# Shaping a minibinder against an RNase E/G domain

The target is a seed plant's RNA-binding protein AU-1/Ribonuclease E/G domain-containing protein, possibly just one domain of it.

Target sequence: MFGQGTSQEKAILDVNLEAAKQIARELRLRDIGGIIVVDFIDMTDDSNKRLIYEEMKKAVEKDRSTVGVSELSKLGLMEITRKRVMCY

Starting minibinder: RRVLRLRVGGRTLPVVAPDSRAEADAAIELIARFRIEARERGDDPYYTPERARRRVEELRKVLERSQ

A model of the two together, with the target as the first chain:
Amino acid sequence: MFGQGTSQEKAILDVNLEAAKQIARELRLRDIGGIIVVDFIDMTDDSNKRLIYEEMKKAVEKDRSTVGVSELSKLGLMEITRKRVMCY
Amino acid sequence: RRVLRLRVGGRTLPVVAPDSRAEADAAIELIARFRIEARERGDDPYYTPERARRRVEELRKVLERSQ
């Protein structure tokens, strides 16, 4: 089994990875700008936290806007900054 | 501003992008409540009262940068 931790930690990782993909899509579709905070499910394995960060970075690459992504905090929070494509 | 509730793997995760102080305060309360509910369902095995308090403090600091 790749990415072995507890089965509970693996399930949490899978949820967080899919969430990163969906968040990037929603930010793009809704043109959400400013500071966005994502409250990922808490994890203990730093390598898994890095995987979430890398997944989010990859997911926002197709965005037409400038998108900044922070590494996950110790408590699982990620800050995303995005400039809206349309200024309202 | 906007609070998104994402459905992933049978779970709901909050994503907040407040654009006012009142919205930031509401987002903090919402996320704190989501964490309590996740703990009760067993979806957050690392929850402790101290971690919950520090999470709220961290969230507040991040949202204060939005001014």

The site centres on a target strand running through I35, V37 and V38 toward D39 and D42. On one side lies the helix bearing V15, A19 and I23; on the other lie L75, L77 and E79. The 67-residue binder meets this surface with two strands, two helices and their loops.

All structures and effects here are computed, not measured. Each variant is built on the best design so far, called the parent. Residues belong to the binder unless assigned to the target.

## 1. P18->A

As a result of P18->A, predicted affinity increases. Proline in the second strand has no steady contact and no amide hydrogen to donate. Alanine forms a backbone hydrogen bond with target I35, probably extending the pairing between the two proteins' strands. In the first helix, R21 gains a salt bridge with target E79, while A24 and I28 settle against target I35 and V37. This variant becomes the parent.

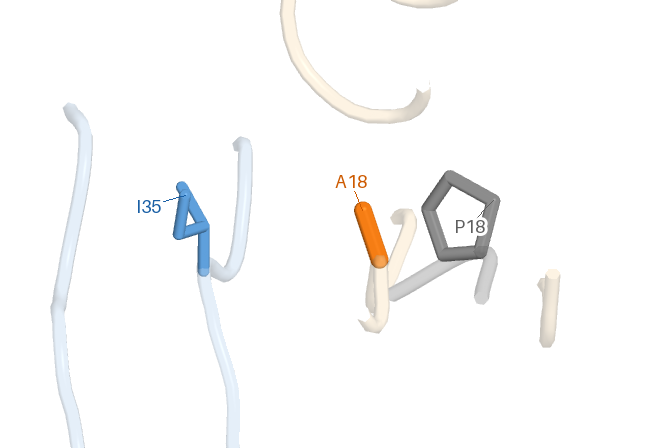
P18->A beside target I35, with the old side chain gray, the new one orange and target residues blue. In every panel, a dashed line is a polar contact in that particular model; the discussion ignores those that don't recur across predictions.

## 2. A17->D/E58->V

The predicted outcome of A17->D/E58->V is a large loss of engagement. In the parent, strand residue A17 grazes target I32, I35 and I36, and E58 in the second helix grazes target K74. The variant has no reliable pose. A charge among isoleucines may be costly, but neither mutation is tested alone.

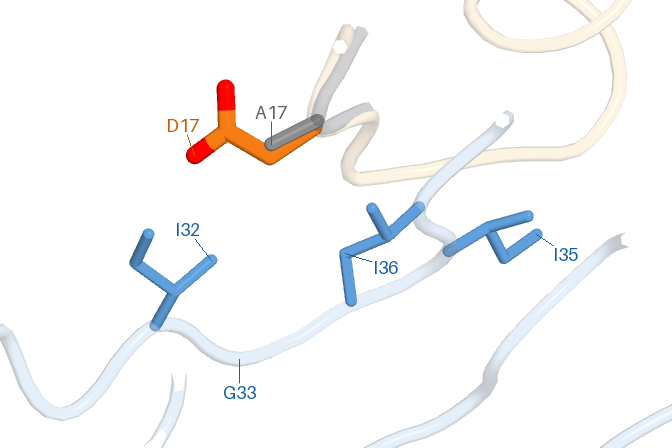
A17->D with target I32, G33, I35 and I36.

## 3. A24->I/R35->L/R51->G

Predicted affinity after A24->I/R35->L/R51->G stands below the parent's. I24 adds contact with target V37, and G51 gives up only a marginal touch. Leucine at 35, in the first helix, loses arginine's salt bridges with target D39 and D42 and its hydrogen bonds to the backbone of target F40 and L75. That loss is a plausible cause, though not an isolated one.

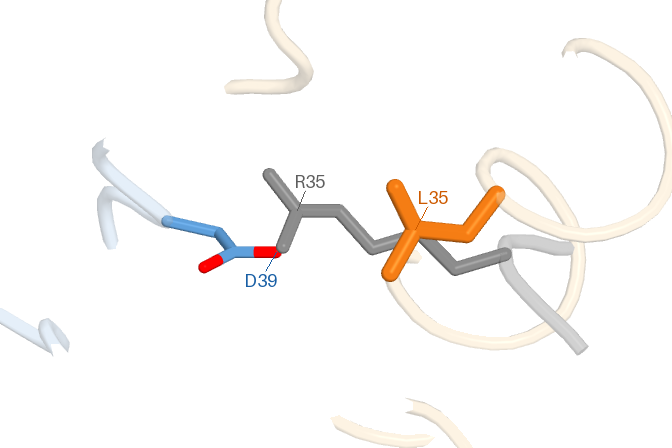
R35->L near target D39, with the old binder laid onto the new pose.

## 4. R21->Y

Given R21->Y, the variant is expected to bind less well than the parent. Arginine rests against target I35 and pairs its charge with target E79. Tyrosine cannot make that salt bridge, which may be why no dependable pose emerges.

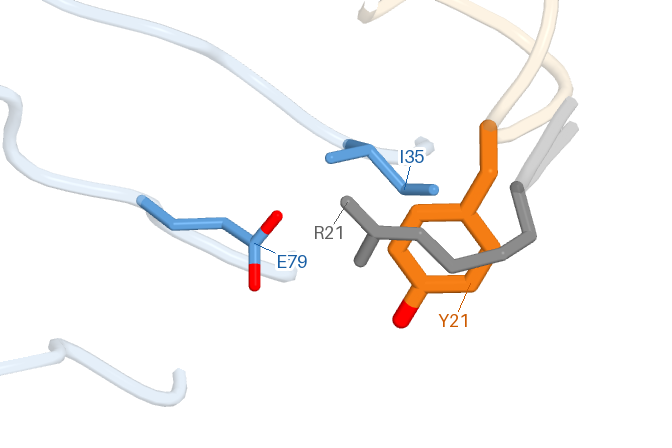
R21->Y with target I35 and E79.

## 5. R55->K

When R55->K is applied, binding should weaken sharply. From the second helix, arginine hydrogen-bonds to the backbone of target L75; with lysine, the binder cannot be placed with confidence. Since the charge is kept, arginine's reach and hydrogen-bonding geometry probably matter.

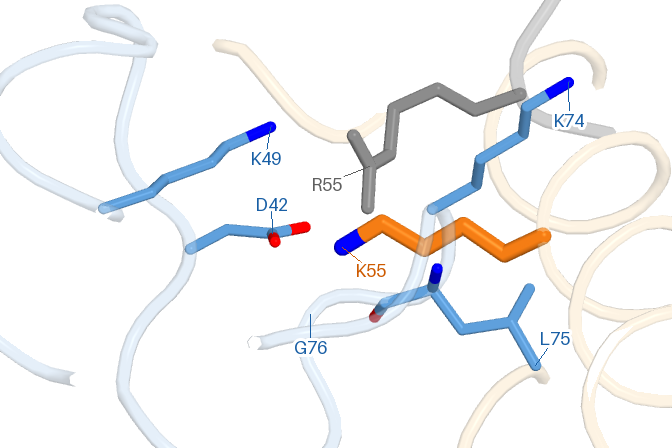
R55->K near target D42, K49, K74, L75 and G76, with the variant laid onto the parent's pose.

## 6. A18->I

The A18->I variant is predicted to bind far worse than the parent. Alanine makes the backbone bond to target I35, whereas isoleucine yields no trustworthy pose. Its backbone could donate the same bond, so the bulky, branched side chain is the likely obstacle.

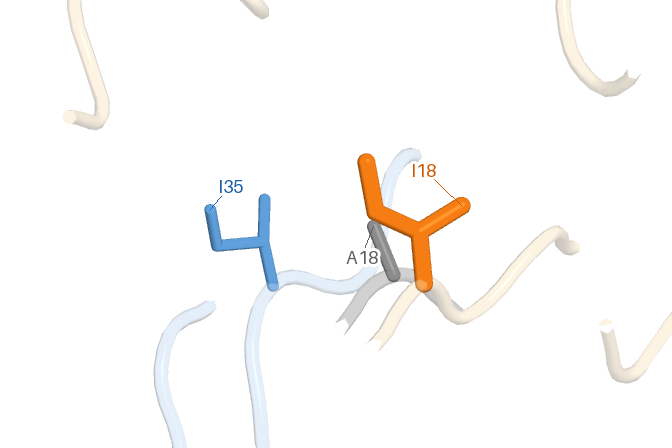
A18->I beside target I35.

## 7. I31->L

As a result of I31->L, modelled affinity rises. This first-helix position keeps its contacts with target D39 and L77 and now also reaches target V37. Elsewhere, P14 gains a backbone hydrogen bond with target D39, and A32 meets target L75. Branching one carbon farther out seems to fit this surface better, and L31 is carried forward.

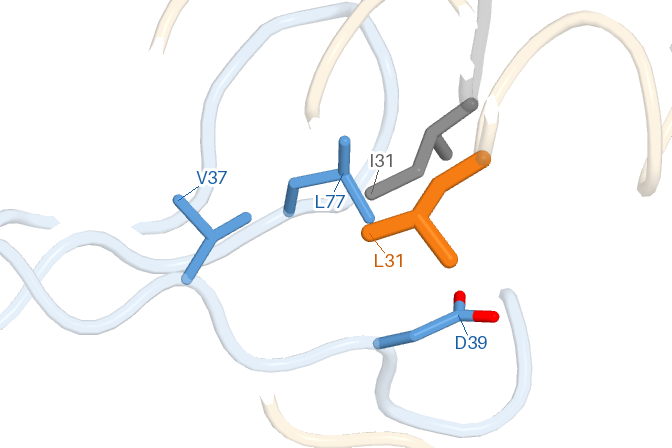
I31->L with target V37, D39 and L77.

## 8. A18->R/R55->D

For A18->R/R55->D, the computed outcome is a loss of engagement. R18 preserves the backbone bond to target I35. D55 replaces a salt bridge to target D42 with a like-charge encounter and forfeits hydrogen bonds to the backbone of target K74 and L75. R35 also loses its bridge to target D42. Repulsion is a reasonable suspect, although R18 may contribute.

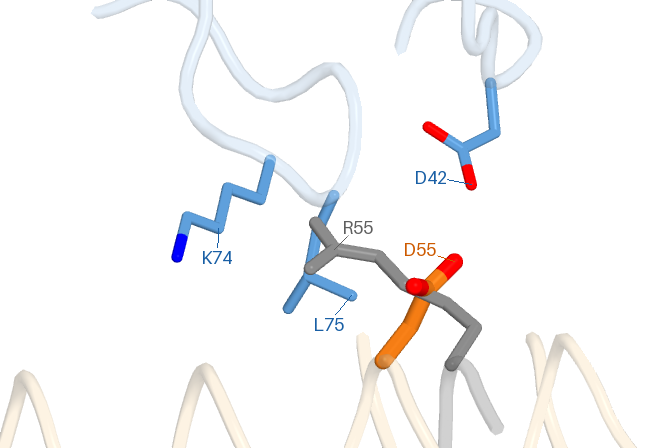
R55->D near target D42, K74 and L75, with the old binder laid onto the new pose.

## 9. A18->P

After A18->P, predicted affinity falls below the parent's. Restoring proline removes the backbone bond to target I35, and the pose shifts. R21, A24 and I28 lose the contacts they gained with alanine, which suggests that strand pairing here also positions the first helix.

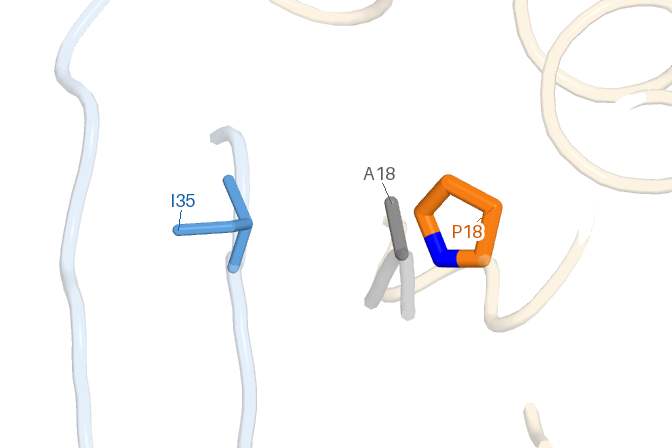
A18->P beside target I35.

## 10. L31->K

Given L31->K, the variant is expected to fall short of the parent in binding. Lysine still lies against target V37, D39 and L77 and adds a salt bridge with target D39, while P14 loses its backbone bond to that residue. The new ion pair may not repay the cost of placing a charge beside hydrophobic side chains.

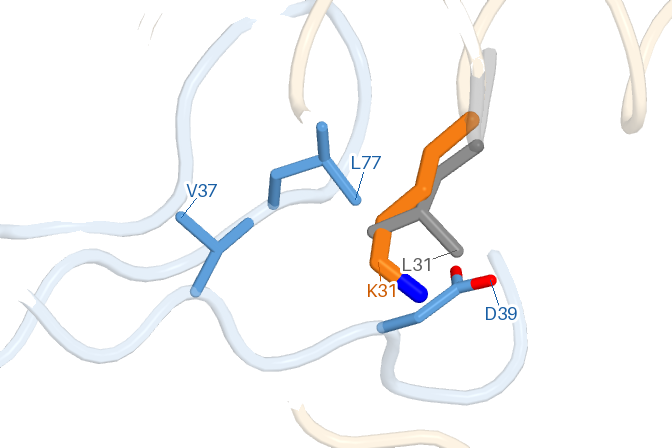
L31->K with target V37, D39 and L77.

## 11. I36->L

With I36->L applied, binding should strengthen greatly. Isoleucine at this first-helix position has no steady contact, but leucine reaches target L75, and R35 now leans on it too. Better hydrophobic cover of target L75 probably outweighs the contacts lost, which include A32's touch on it and P14's backbone bond. This variant is the new parent.

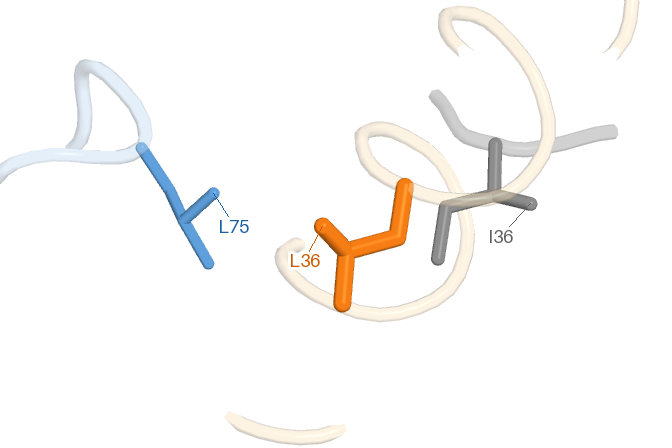
I36->L beside target L75.

## 12. G9->R

The G9->R variant is predicted to bind about as well as the parent. Glycine in the loop between the strands only brushes target V15. Arginine rests against it, but L13 loses contact with target I41, perhaps offsetting the gain. The parent is retained.

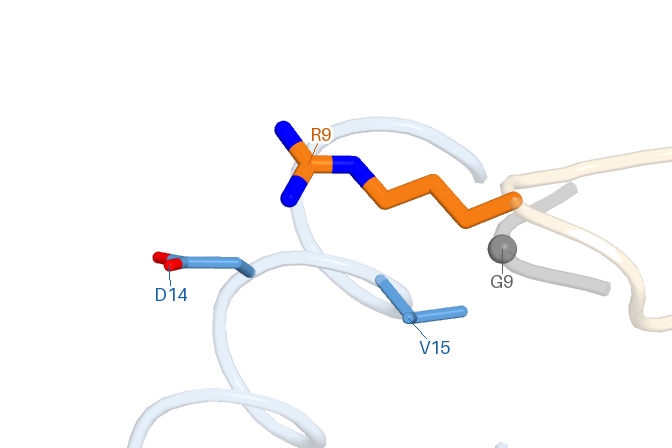
G9->R with target D14 and V15.

## 13. L4->F/A24->L/Y46->D

As a result of L4->F/A24->L/Y46->D, predicted affinity drops steeply. In the parent, first-strand L4 grazes target I32, A24 sits against target I35, and loop residue Y46 hydrogen-bonds to target D39. The variant has no credible pose. Crowding at 24 or an acid near target D39 could be responsible, but the effects cannot be separated.

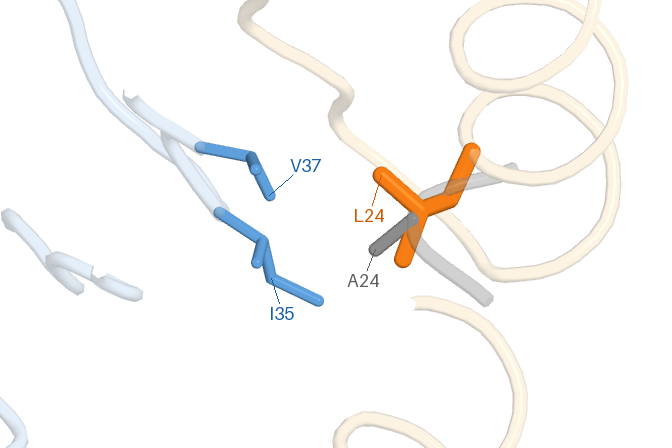
A24->L with target I35 and V37.

## 14. V16->Y

The modelled outcome of V16->Y is a large loss of engagement. Both residues make the second strand's backbone hydrogen bond with target V37, so the contacts do not explain the result. The larger ring may be hard to accommodate.

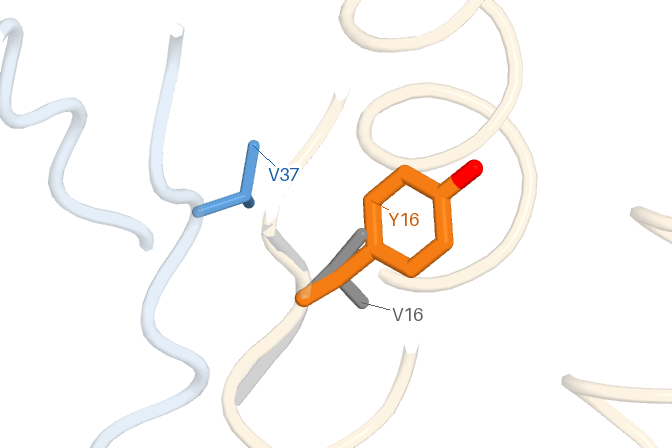
V16->Y beside target V37.

## 15. L13->V/P45->A

Predicted affinity after L13->V/P45->A stands roughly level with the parent's. In the second strand, the shorter valine trades firm contact with target I41 for light touches on it and its neighbours, while P14 regains its backbone bond. These changes may cancel. Loop position 45 has no steady contact either way, and neither mutation is kept.

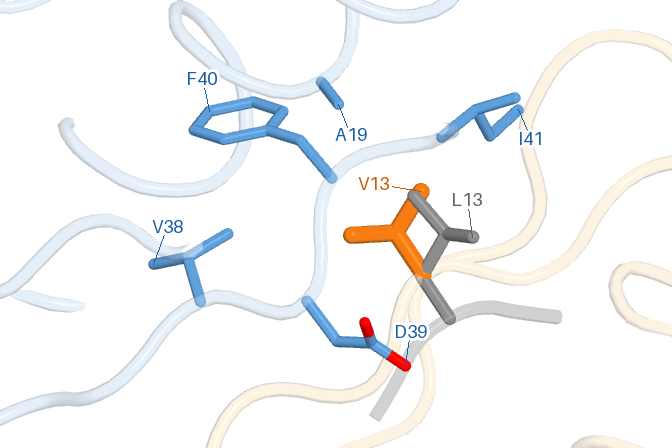
L13->V with target A19, V38, D39, F40 and I41.

## 16. P14->I/E40->R

Given P14->I/E40->R, the variant is expected to surpass the parent in binding. Proline only skims the target strand, whereas I14 makes a backbone hydrogen bond with target D39, and L13 gains contact with target A19 and F40. First-helix position 40 has no steady contact before or after. Firmer strand pairing is the likelier explanation, though the charge reversal may help. Both mutations are carried forward.

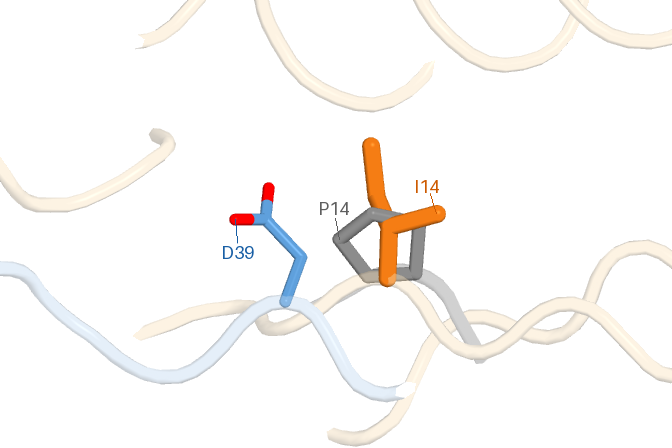
P14->I beside target D39.

## 17. A24->F/P45->Y

When A24->F/P45->Y is applied, binding should weaken markedly. F24 extends from target I35 to V37 and E79, but R21 loses contact with target I35, and I28 with target E79. Position 45 still has no steady contact. The ring at 24 may displace its neighbours, although Y45 cannot be excluded as a cause.

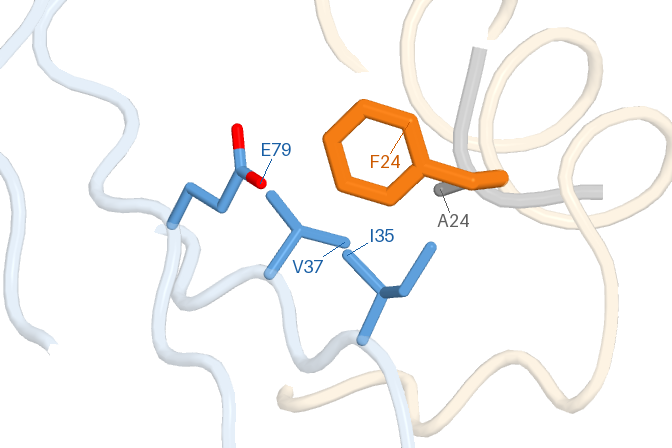
A24->F with target I35, V37 and E79.

## 18. G9->R

Compared with the current parent, the G9->R variant is predicted to bind about equally well. Where glycine brushes target V15, arginine lies against it and this time forms a salt bridge with target D14. An exposed ion pair may be worth little in competition with water. The parent stays.

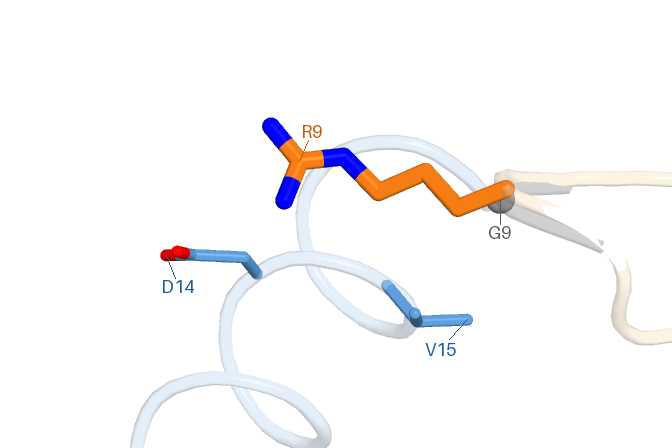
G9->R near target D14 and V15.

## 19. G9->R/I28->L/Y46->F

As a result of G9->R/I28->L/Y46->F, predicted affinity increases. R9 lies against target D14 and V15. In the first helix, L28 keeps target V37 and exchanges target E79 for the hydrophobic L77. F46, lacking tyrosine's hydroxyl, spreads from target I41 onto A11, I12 and V15. Since G9->R alone changes little, the gain probably involves better hydrophobic packing at 28, 46 or both. All three mutations are kept.

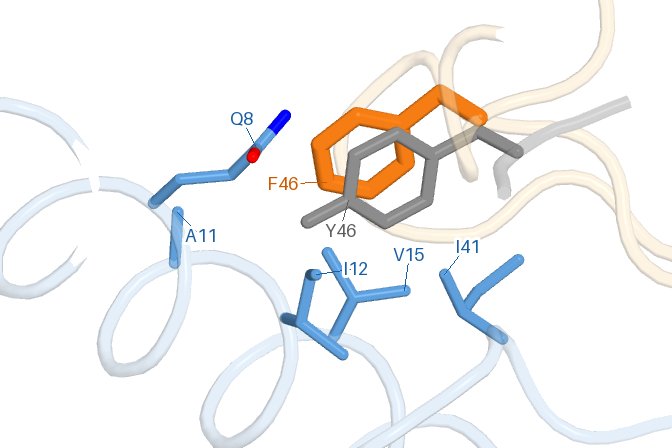
Y46->F with target Q8, A11, I12, V15 and I41.

## The final design and what the target wants

Variant 19 is the best design overall, with a confidently modelled interface and far better predicted binding than the start. It carries G9->R/P14->I/P18->A/I28->L/I31->L/I36->L/E40->R/Y46->F.

Final sequence: RRVLRLRVRGRTLIVVAADSRAEADAALELLARFRLEARRRGDDPFYTPERARRRVEELRKVLERSQ

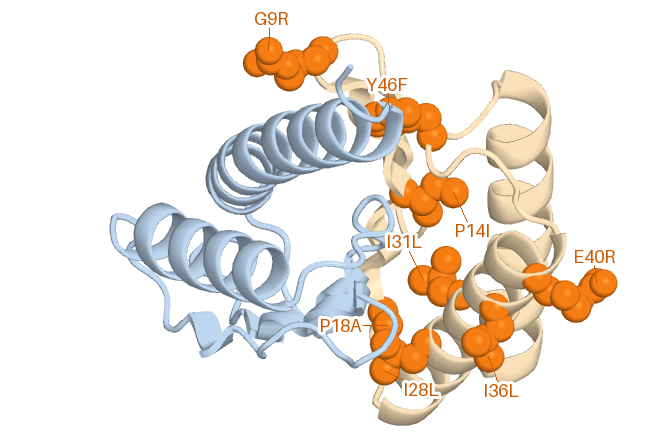
The final complex, with the target pale blue, the binder pale orange and side chains that differ from the start as orange spheres.

The predictions favor a binder strand whose positions 14, 16 and 18 pair through the backbone with target D39, V37 and I35. Alanine suits 18 and valine suits 16, while isoleucine at 14 belongs to a favorable pair of mutations. Proline or isoleucine at 18 and tyrosine at 16 are disfavored.

Along the first helix, they favor leucine at 31 and 36, covering target L77 and L75, and lysine is a poor substitute at 31. With less certainty, they support leucine at 28, phenylalanine at 46 against the target helix, and a small residue at 24, where every larger replacement fares worse but is never tested alone.

Among charged residues, the predictions favor keeping R21 by target E79 and R55, which lysine cannot replace even though it makes no steady contact in the final model. R35, facing target D39 and D42, also appears worth keeping, and acids near those residues are best avoided. Added salt bridges are no guarantee of a predicted gain, and the clearest improvements come with backbone pairing and well-fitted hydrophobic side chains.